Biochemist: The target is an Acidobacteriota protein containing a GreA/GreB transcription elongation factor N-terminal domain.

Its sequence is: MATHDKSRGMKSAYELALERLDAQGIERPHEERFSEETKRALAEARKLTESKLAELEILHRDRMQRLEDPAKRDEQDEFYRLEKERIVREGDAAVARLRDGG

The starting design, a 74-residue minibinder, is: SSRAERIEEARRKIVKANLTKQLDEVEKELKKEPGAELKLKYVKMIRELVDEQELSADQLNELKDFLEAIASAN

A model of the two together, with the target as the first chain:
Amino acid sequence: MATHDKSRGMKSAYELALERLDAQGIERPHEERFSEETKRALAEARKLTESKLAELEILHRDRMQRLEDPAKRDEQDEFYRLEKERIVREGDAAVARLRDGG
Amino acid sequence: SSRAERIEEARRKIVKANLTKQLDEVEKELKKEPGAELKLKYVKMIRELVDEQELSADQLNELKDFLEAIASAN
């Protein structure tokens, strides 16, 4: 009905996935793997990583708007790339530790 | 747009890019395994949802969780 709805999903994405599988005649996966406490910890860890990456991206864009020297711009691009990789790697490790400890 | 809106949109793009990359990697590994056809159907379904819907970062993370559970299941 309302295509103008800007809220984050009227159904959870998980519910949408299960409905799609049902409609396609595909069996649902068996998935009771983590407690609600563990799920919450995973979500928090991911949001922290995502926030760090978003802030890095905004800072990088701001710095690039101010840099005119091509060599300095190249250095900033390389720093951004390396820092992004570091943040992702650390976030993945944090998530892996939470899954192993659960 | 406001700072909060810019951060949230940047977050959505980051999460979507990560999920897309993860879908590619999981699919590649599954194609090496005999009998992984059901898991490949799950991967295809997730990709369809991502392509067909304007999903929020939180919704994309829910699909990422679903994908990770599927990939670890035997």
């Amino acid at each position: 009905m309302a295509t103008h709805d800007k809220s984050r999903g009227m159904k959870s994405a998980y519910e949408l996935a299960l409905e799609r599988l049902d409609a396609q005649g595909i069996e649902r996966p068996h998935e009771e793997r983590f407690s609600e406490e563990t799920k919450r910890a995973l979500a928090e860890a991911r949001k922290l990583t995502e926030s760090k990456l978003a802030e890095l991206e905004i800072l990088h864009r701001d710095r690039m708007q101010r840099l005119e020297d091509p060599a300095k711009r190249d250095e900033q691009d390389e720093f951004y790339r390396l820092e992004k990789e570091r943040i992702v790697r650390e976030g993945d490790a944090a998530v892996a530790r939470l899954r192993d400890g659960g | 747009s406001s700072r909060a809106e810019r951060i949230e949109e940047a977050r959505r793009k980051i999460v979507k890019a990560n999920l897309t990359k993860q879908l590619d990697e999981v699919e590649k590994e599954l194609k090496k395994e005999p009998g992984a056809e059901l898991k490949l159907k799950y991967v295809k379904m997730i990709r369809e949802l991502v392509d067909e819907q304007e999903l929020s970062a939180d919704q994309l993370n829910e699909l990422k969780d679903f994908l990770e559970a599927i990939a670890s299941a035997n």

Where does it sit?

Structural biologist: Across two regions. Binder helix 2 covers a largely nonpolar patch around target A17, L21, I26 and P29. Helix 1 follows a charged helical stretch containing target E50, A54 and I58, and helix 3 reaches both regions. All structures and binding effects here are computed, not measured at the bench.

Biochemist: What does the binder mutation F66→L do?

Structural biologist: It gives a predicted gain and becomes the running best. On helix 3, phenylalanine touches target Y14, A17 and P29, whereas leucine keeps only Y14. Elsewhere, binder Y42 adds a hydrogen bond to the target R28 backbone, and binder D58 loses its salt bridge to target K47. A smaller side chain may let the neighboring loop settle differently, but the contacts offer no clear explanation.

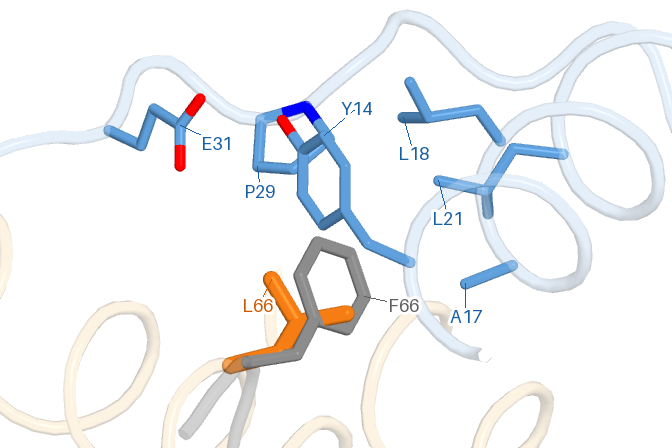
F66→L, with the old side chain gray, the new one orange, and target Y14, A17, L18, L21, P29 and E31 blue. The close-ups each come from a single predicted structure, whose polar contacts are dashed; the description keeps to bonds found in a majority of the models.

Biochemist: And R11→K, on helix 1?

Structural biologist: That is computed to be unfavorable, so arginine stays. It lies against target K47 and E50 and forms a salt bridge with E50. Lysine touches E50 and S51 without that bridge, and binder I7 loses contact with target E55 and I58. Positive charge alone seems insufficient; arginine's reach and broad guanidinium group probably matter.

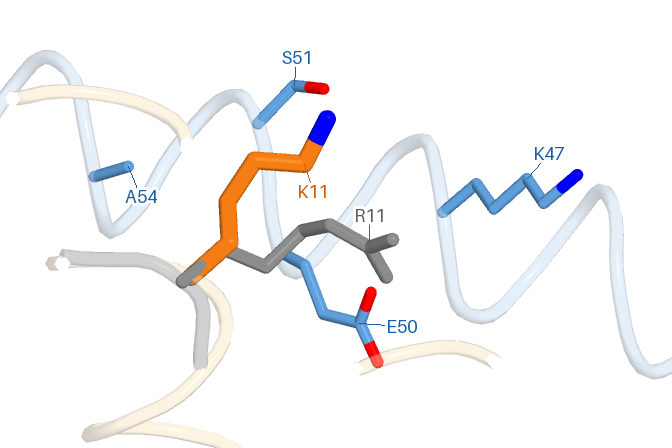
R11→K beside target K47, E50, S51 and A54.

Biochemist: How does Y42→H fare on helix 2?

Structural biologist: It is predicted to be tolerated, leaving the running best unchanged. Histidine keeps tyrosine's contacts with target L21 and P29 and its hydrogen bond to the E27 backbone, while giving up I26 and the R28 backbone bond. A smaller polar ring apparently does enough of the same job.

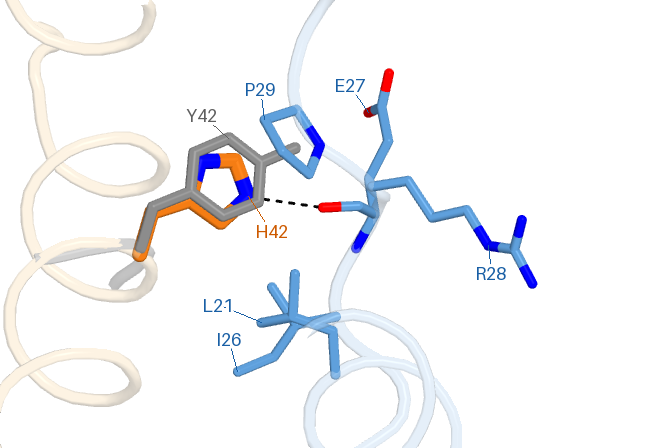
Y42→H with target L21, I26, E27, R28 and P29.

Biochemist: What about N61→Q/E68→Q, both on helix 3?

Structural biologist: A large predicted loss, and neither is kept. In the running best, binder N61 hydrogen-bonds to target E50, and binder E68 pairs with target R99. The variant cannot be placed reliably on the target, so its contacts are unknown. Lengthening the amide or removing the charge could each hurt, and their effects cannot be separated.

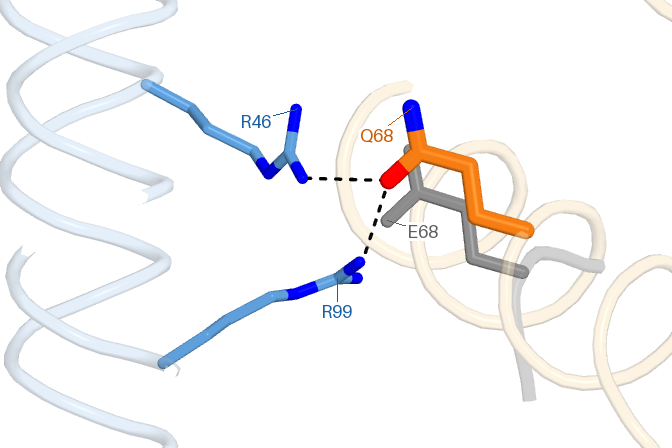
E68→Q with target R46 and R99.

Biochemist: What happens with V15→K/Y42→I?

Structural biologist: The pair is predicted to be severely damaging and is dropped. Binder V15, on helix 1, normally rests against target E50, while binder Y42 touches target L21 and hydrogen-bonds to the loop beyond it. No trustworthy arrangement emerges for the variant. Isoleucine's side chain cannot make those bonds, but the long, charged lysine could equally be responsible.

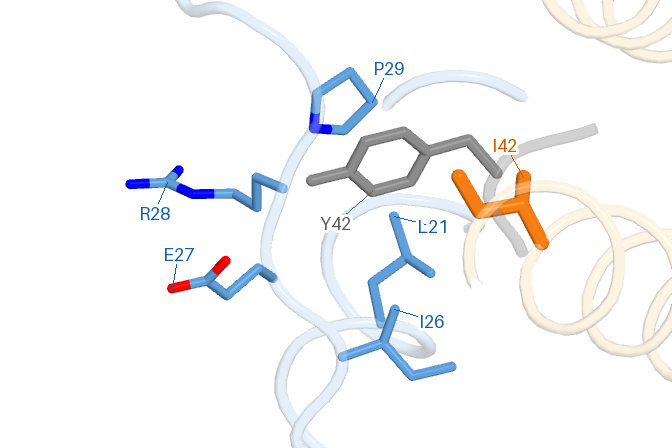
Y42→I beside target L21, I26, E27, R28 and P29.

Biochemist: And L49→M, on helix 2?

Structural biologist: This is computed to be favorable and joins the running best. Leucine touches target L16 and A17; methionine keeps both and reaches R20, perhaps because its longer, flexible chain follows the helix surface. Binder D58 regains its bridge to target K47, and binder N61 and I70 pick up target R46 and P29, respectively. The gain comes despite binder E48 losing its polar links to target R20 and Q24.

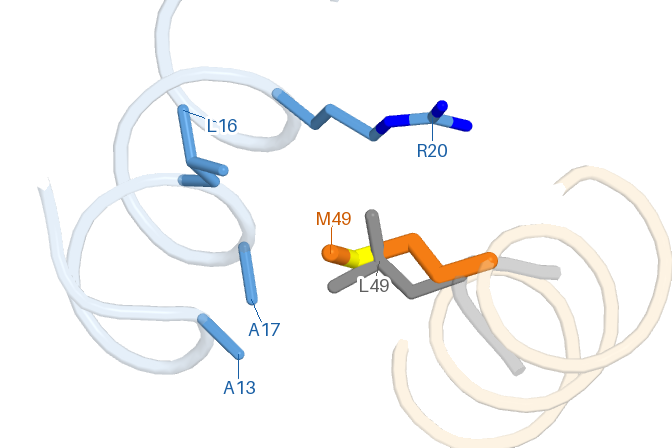
L49→M with target A13, L16, A17 and R20.

Biochemist: What comes of I7→M/N61→Y?

Structural biologist: A large predicted loss, so the running best stands. On helix 1, position 7 trades target E55 and I58 for A54. On helix 3, tyrosine still touches target R46 but lacks asparagine's hydrogen bond to target E50. The binder shifts, and its R6 loses target I58 and D62. Either mutation could drive that movement.

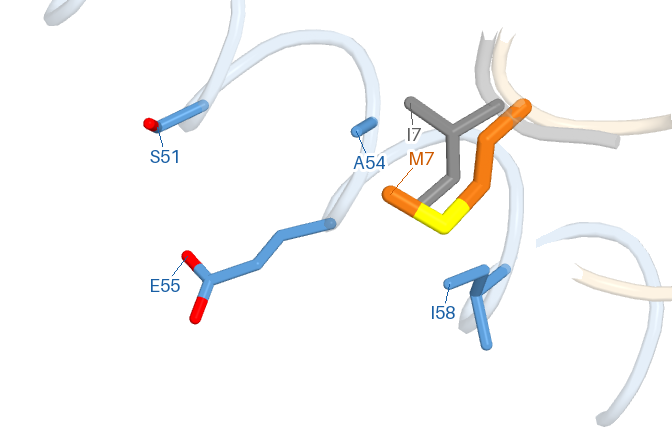
I7→M alongside target S51, A54, E55 and I58.

Biochemist: How about A69→L, on helix 3?

Structural biologist: It is computed to be neutral and is not carried forward. Alanine has no consistent target partner, while leucine reaches target P29, H30 and E31. Touching this fairly polar stretch may bury too little nonpolar surface to matter. Additional contact need not improve a design.

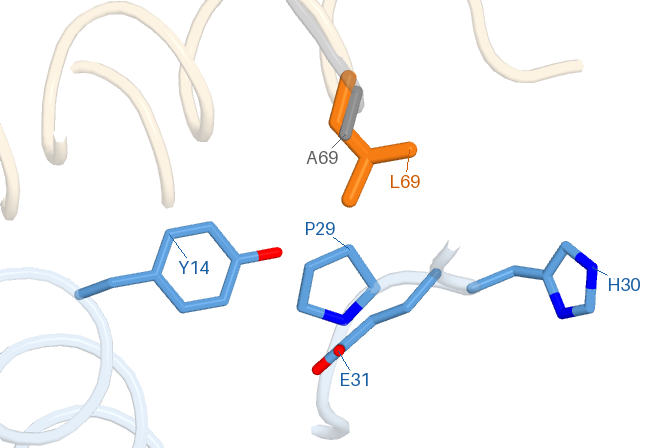
A69→L with target Y14, P29, H30 and E31.

Biochemist: What does I7→V do?

Structural biologist: It is predicted to be tolerated, with no advantage, so isoleucine remains. Both side chains rest on target E55 and I58. They share a branch close to the backbone, which suggests that this compact nonpolar shape suffices without isoleucine's extra carbon.

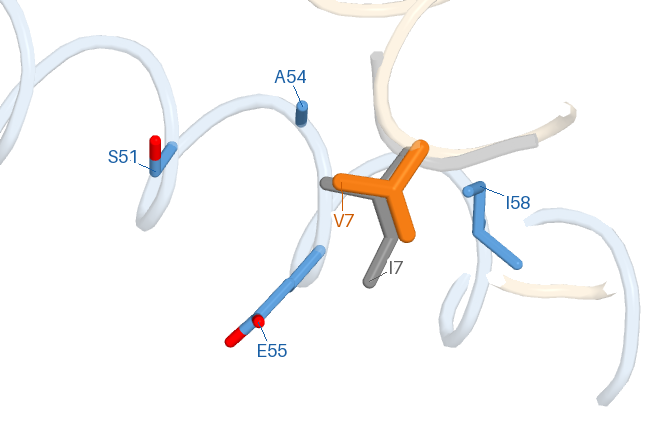
I7→V beside target S51, A54, E55 and I58.

Biochemist: And M45→V, on helix 2?

Structural biologist: The prediction is essentially unchanged, and methionine stays. Valine retains target R20 and L21 but no longer reaches A17, while binder E48 recovers its salt bridge to target R20. Those changes may offset each other.

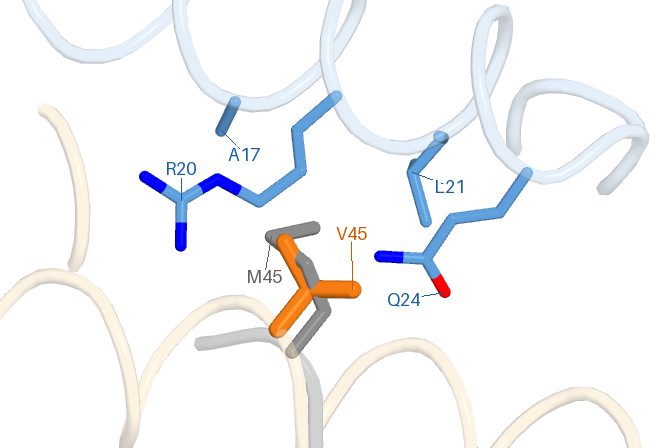
M45→V with target A17, R20, L21 and Q24.

Biochemist: What about reversing a charge on that helix with K41→E?

Structural biologist: That is predicted to be advantageous, giving a new running best. Lysine lies against target I26, whereas glutamate only grazes target R20. Binder A69 gains target P29, but several contacts disappear, including binder M49 with target L16 and binder D58 with target K47. A negative charge may suit the neighborhood of R20, although no salt bridge appears there to account for the gain.

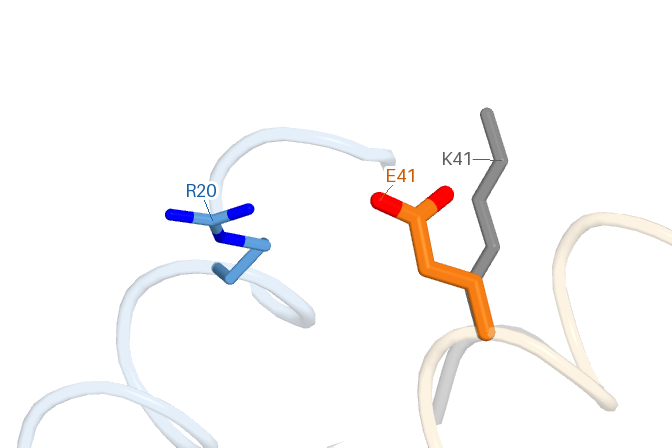
K41→E near target R20, with the earlier binder superimposed on the new pose.

Biochemist: How does R6→V fare on helix 1?

Structural biologist: There is neither a predicted gain nor a loss, so it is not adopted. Arginine touches target I58 and forms a salt bridge with target D62. Valine keeps only the I58 contact, suggesting that this bridge contributes little.

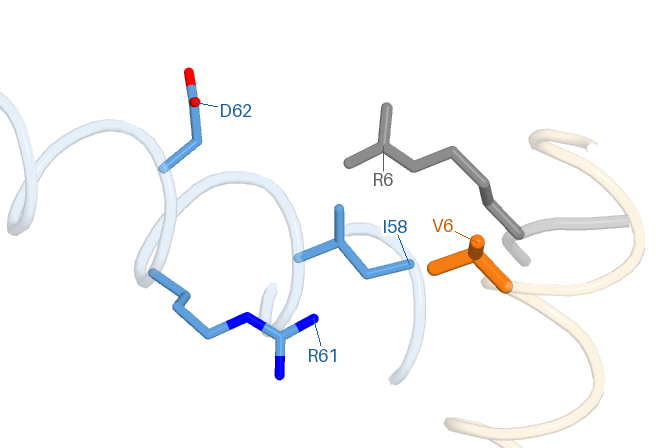
R6→V with target I58, R61 and D62.

Biochemist: And R6→F?

Structural biologist: This variant is computed to be unfavorable and is set aside. Phenylalanine loses the bridge to target D62 and scarcely reaches target I58. Since valine does without the bridge, the likelier problem is a rigid ring fitting poorly against I58.

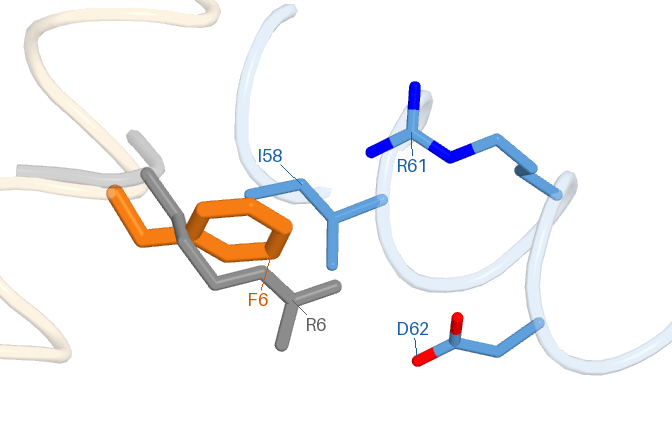
R6→F beside target I58, R61 and D62.

Biochemist: What happens with R11→N?

Structural biologist: It brings a large predicted loss, and arginine is retained. Arginine's contacts with target K47 and E50 give way to a complex too uncertain to interpret. Asparagine is short and neutral, so it cannot reproduce the E50 salt bridge. Together with the lysine result, this points to binder R11 as an anchor.

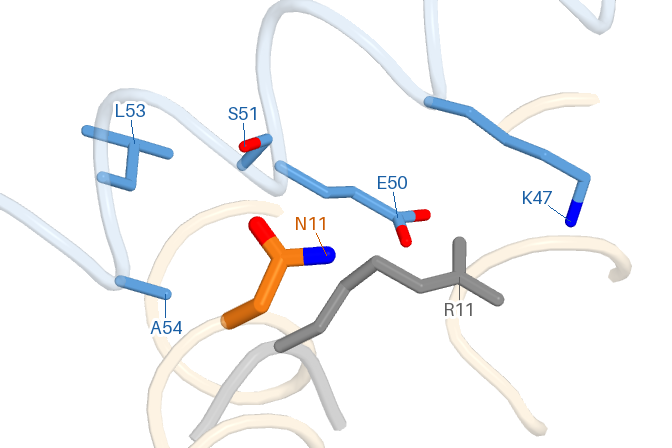
R11→N with target K47, E50, S51, L53 and A54.

Biochemist: What about R6→M?

Structural biologist: It is predicted to be tolerated but no better, so the running best keeps arginine. Methionine gives up the salt bridge to target D62 while staying against target I58, as valine does. Its flexible chain can presumably settle where phenylalanine's ring cannot, which again suggests that the I58 contact matters more than the bridge.

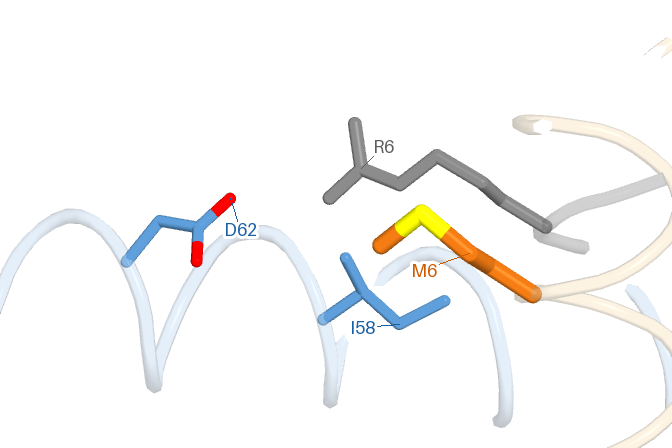
R6→M with target I58 and D62.

Biochemist: What does A10→E/Q59→I do?

Structural biologist: The pair is computed to be favorable, and both enter the running best. On helix 1, glutamate keeps alanine's contacts with target A54 and I58, adds E57, and forms a salt bridge with target R61. That attraction plausibly outweighs repulsion from E57. Binder position 59, on helix 3, has no persistent target contact before or after, but it could act through the fold, so neither mutation earns sole credit.

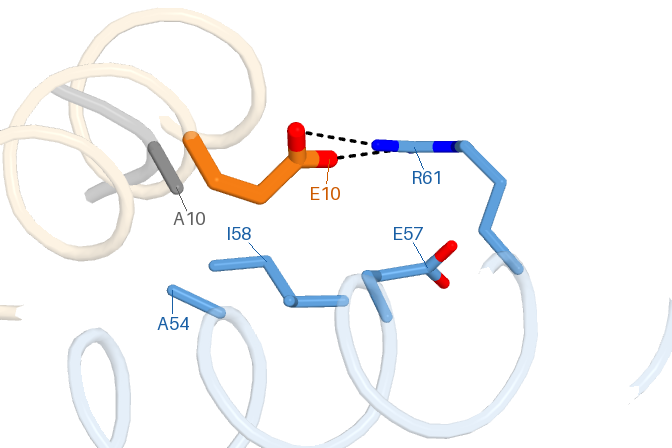
A10→E alongside target A54, E57, I58 and R61.

Biochemist: And the reversion L66→F?

Structural biologist: It is predicted to be tolerated, with no gain, so leucine stays. Both residues now touch target Y14, A17 and L21, and with phenylalanine, binder M45 regains target R20. Leucine's earlier advantage therefore seems to depend on the surrounding design.

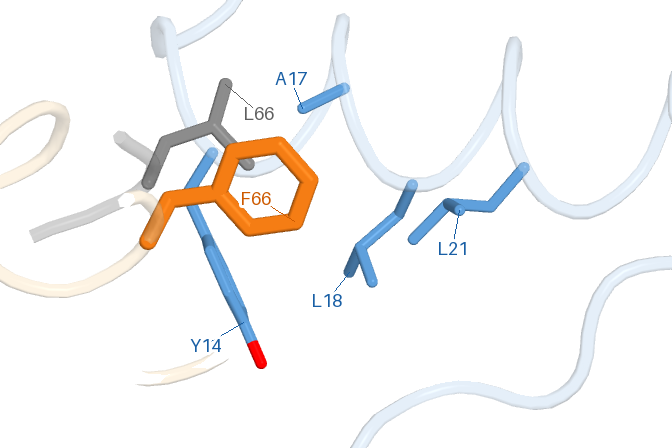
L66→F with target Y14, A17, L18 and L21.

Biochemist: How about R6→E?

Structural biologist: It is computed to be neutral and is not kept. Arginine already lacks its bridge to target D62 in this running best, and glutamate preserves the contact with target I58. Binder R3 loses its bridge to target E55, and binder L66 loses target Y14, without evident cost. Charge at position 6 appears to matter little.

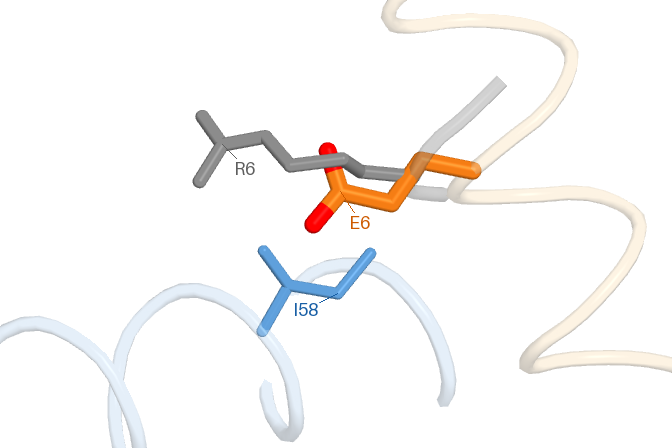
R6→E beside target I58.

Biochemist: Which design is best overall?

Structural biologist: The one carrying A10→E/K41→E/L49→M/Q59→I/F66→L. It shows a large predicted gain over the start, with a confidently modelled interface.

Its sequence is: SSRAERIEEERRKIVKANLTKQLDEVEKELKKEPGAELKLEYVKMIREMVDEQELSADILNELKDLLEAIASAN

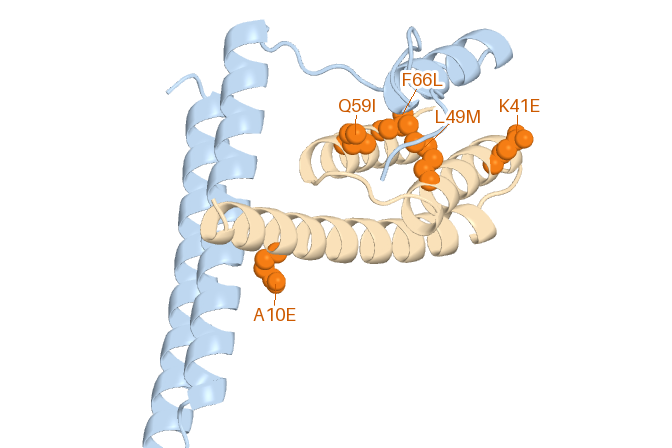
The whole final complex, with the target pale blue, the binder pale orange and the side chains that differ from the start as orange spheres.

Biochemist: What does this target want from a binder?

Structural biologist: Along the charged helix, the predictions favor well-placed polar partners: binder R11 bridging to target E50, binder N61 hydrogen-bonding to the same residue, and binder E10 pairing with target R61. The evidence is firmest for R11, because the other positions change only in pairs. Around them, branched nonpolar residues at binder positions 7, 14 and 15 cover the helix.

On the nonpolar patch, they favor a hydrogen-bonding ring at binder position 42, tyrosine or histidine, and hydrophobic side chains facing target A13, Y14, A17 and L21: methionine or valine at binder position 45, methionine at 49, and leucine or phenylalanine at 66. Glutamate is preferred over lysine at 41.

They argue against replacing binder R11, even with lysine, and against phenylalanine at the otherwise permissive position 6. The combinations N61→Q/E68→Q, V15→K/Y42→I and I7→M/N61→Y are also best avoided, as each is predicted to be severely damaging.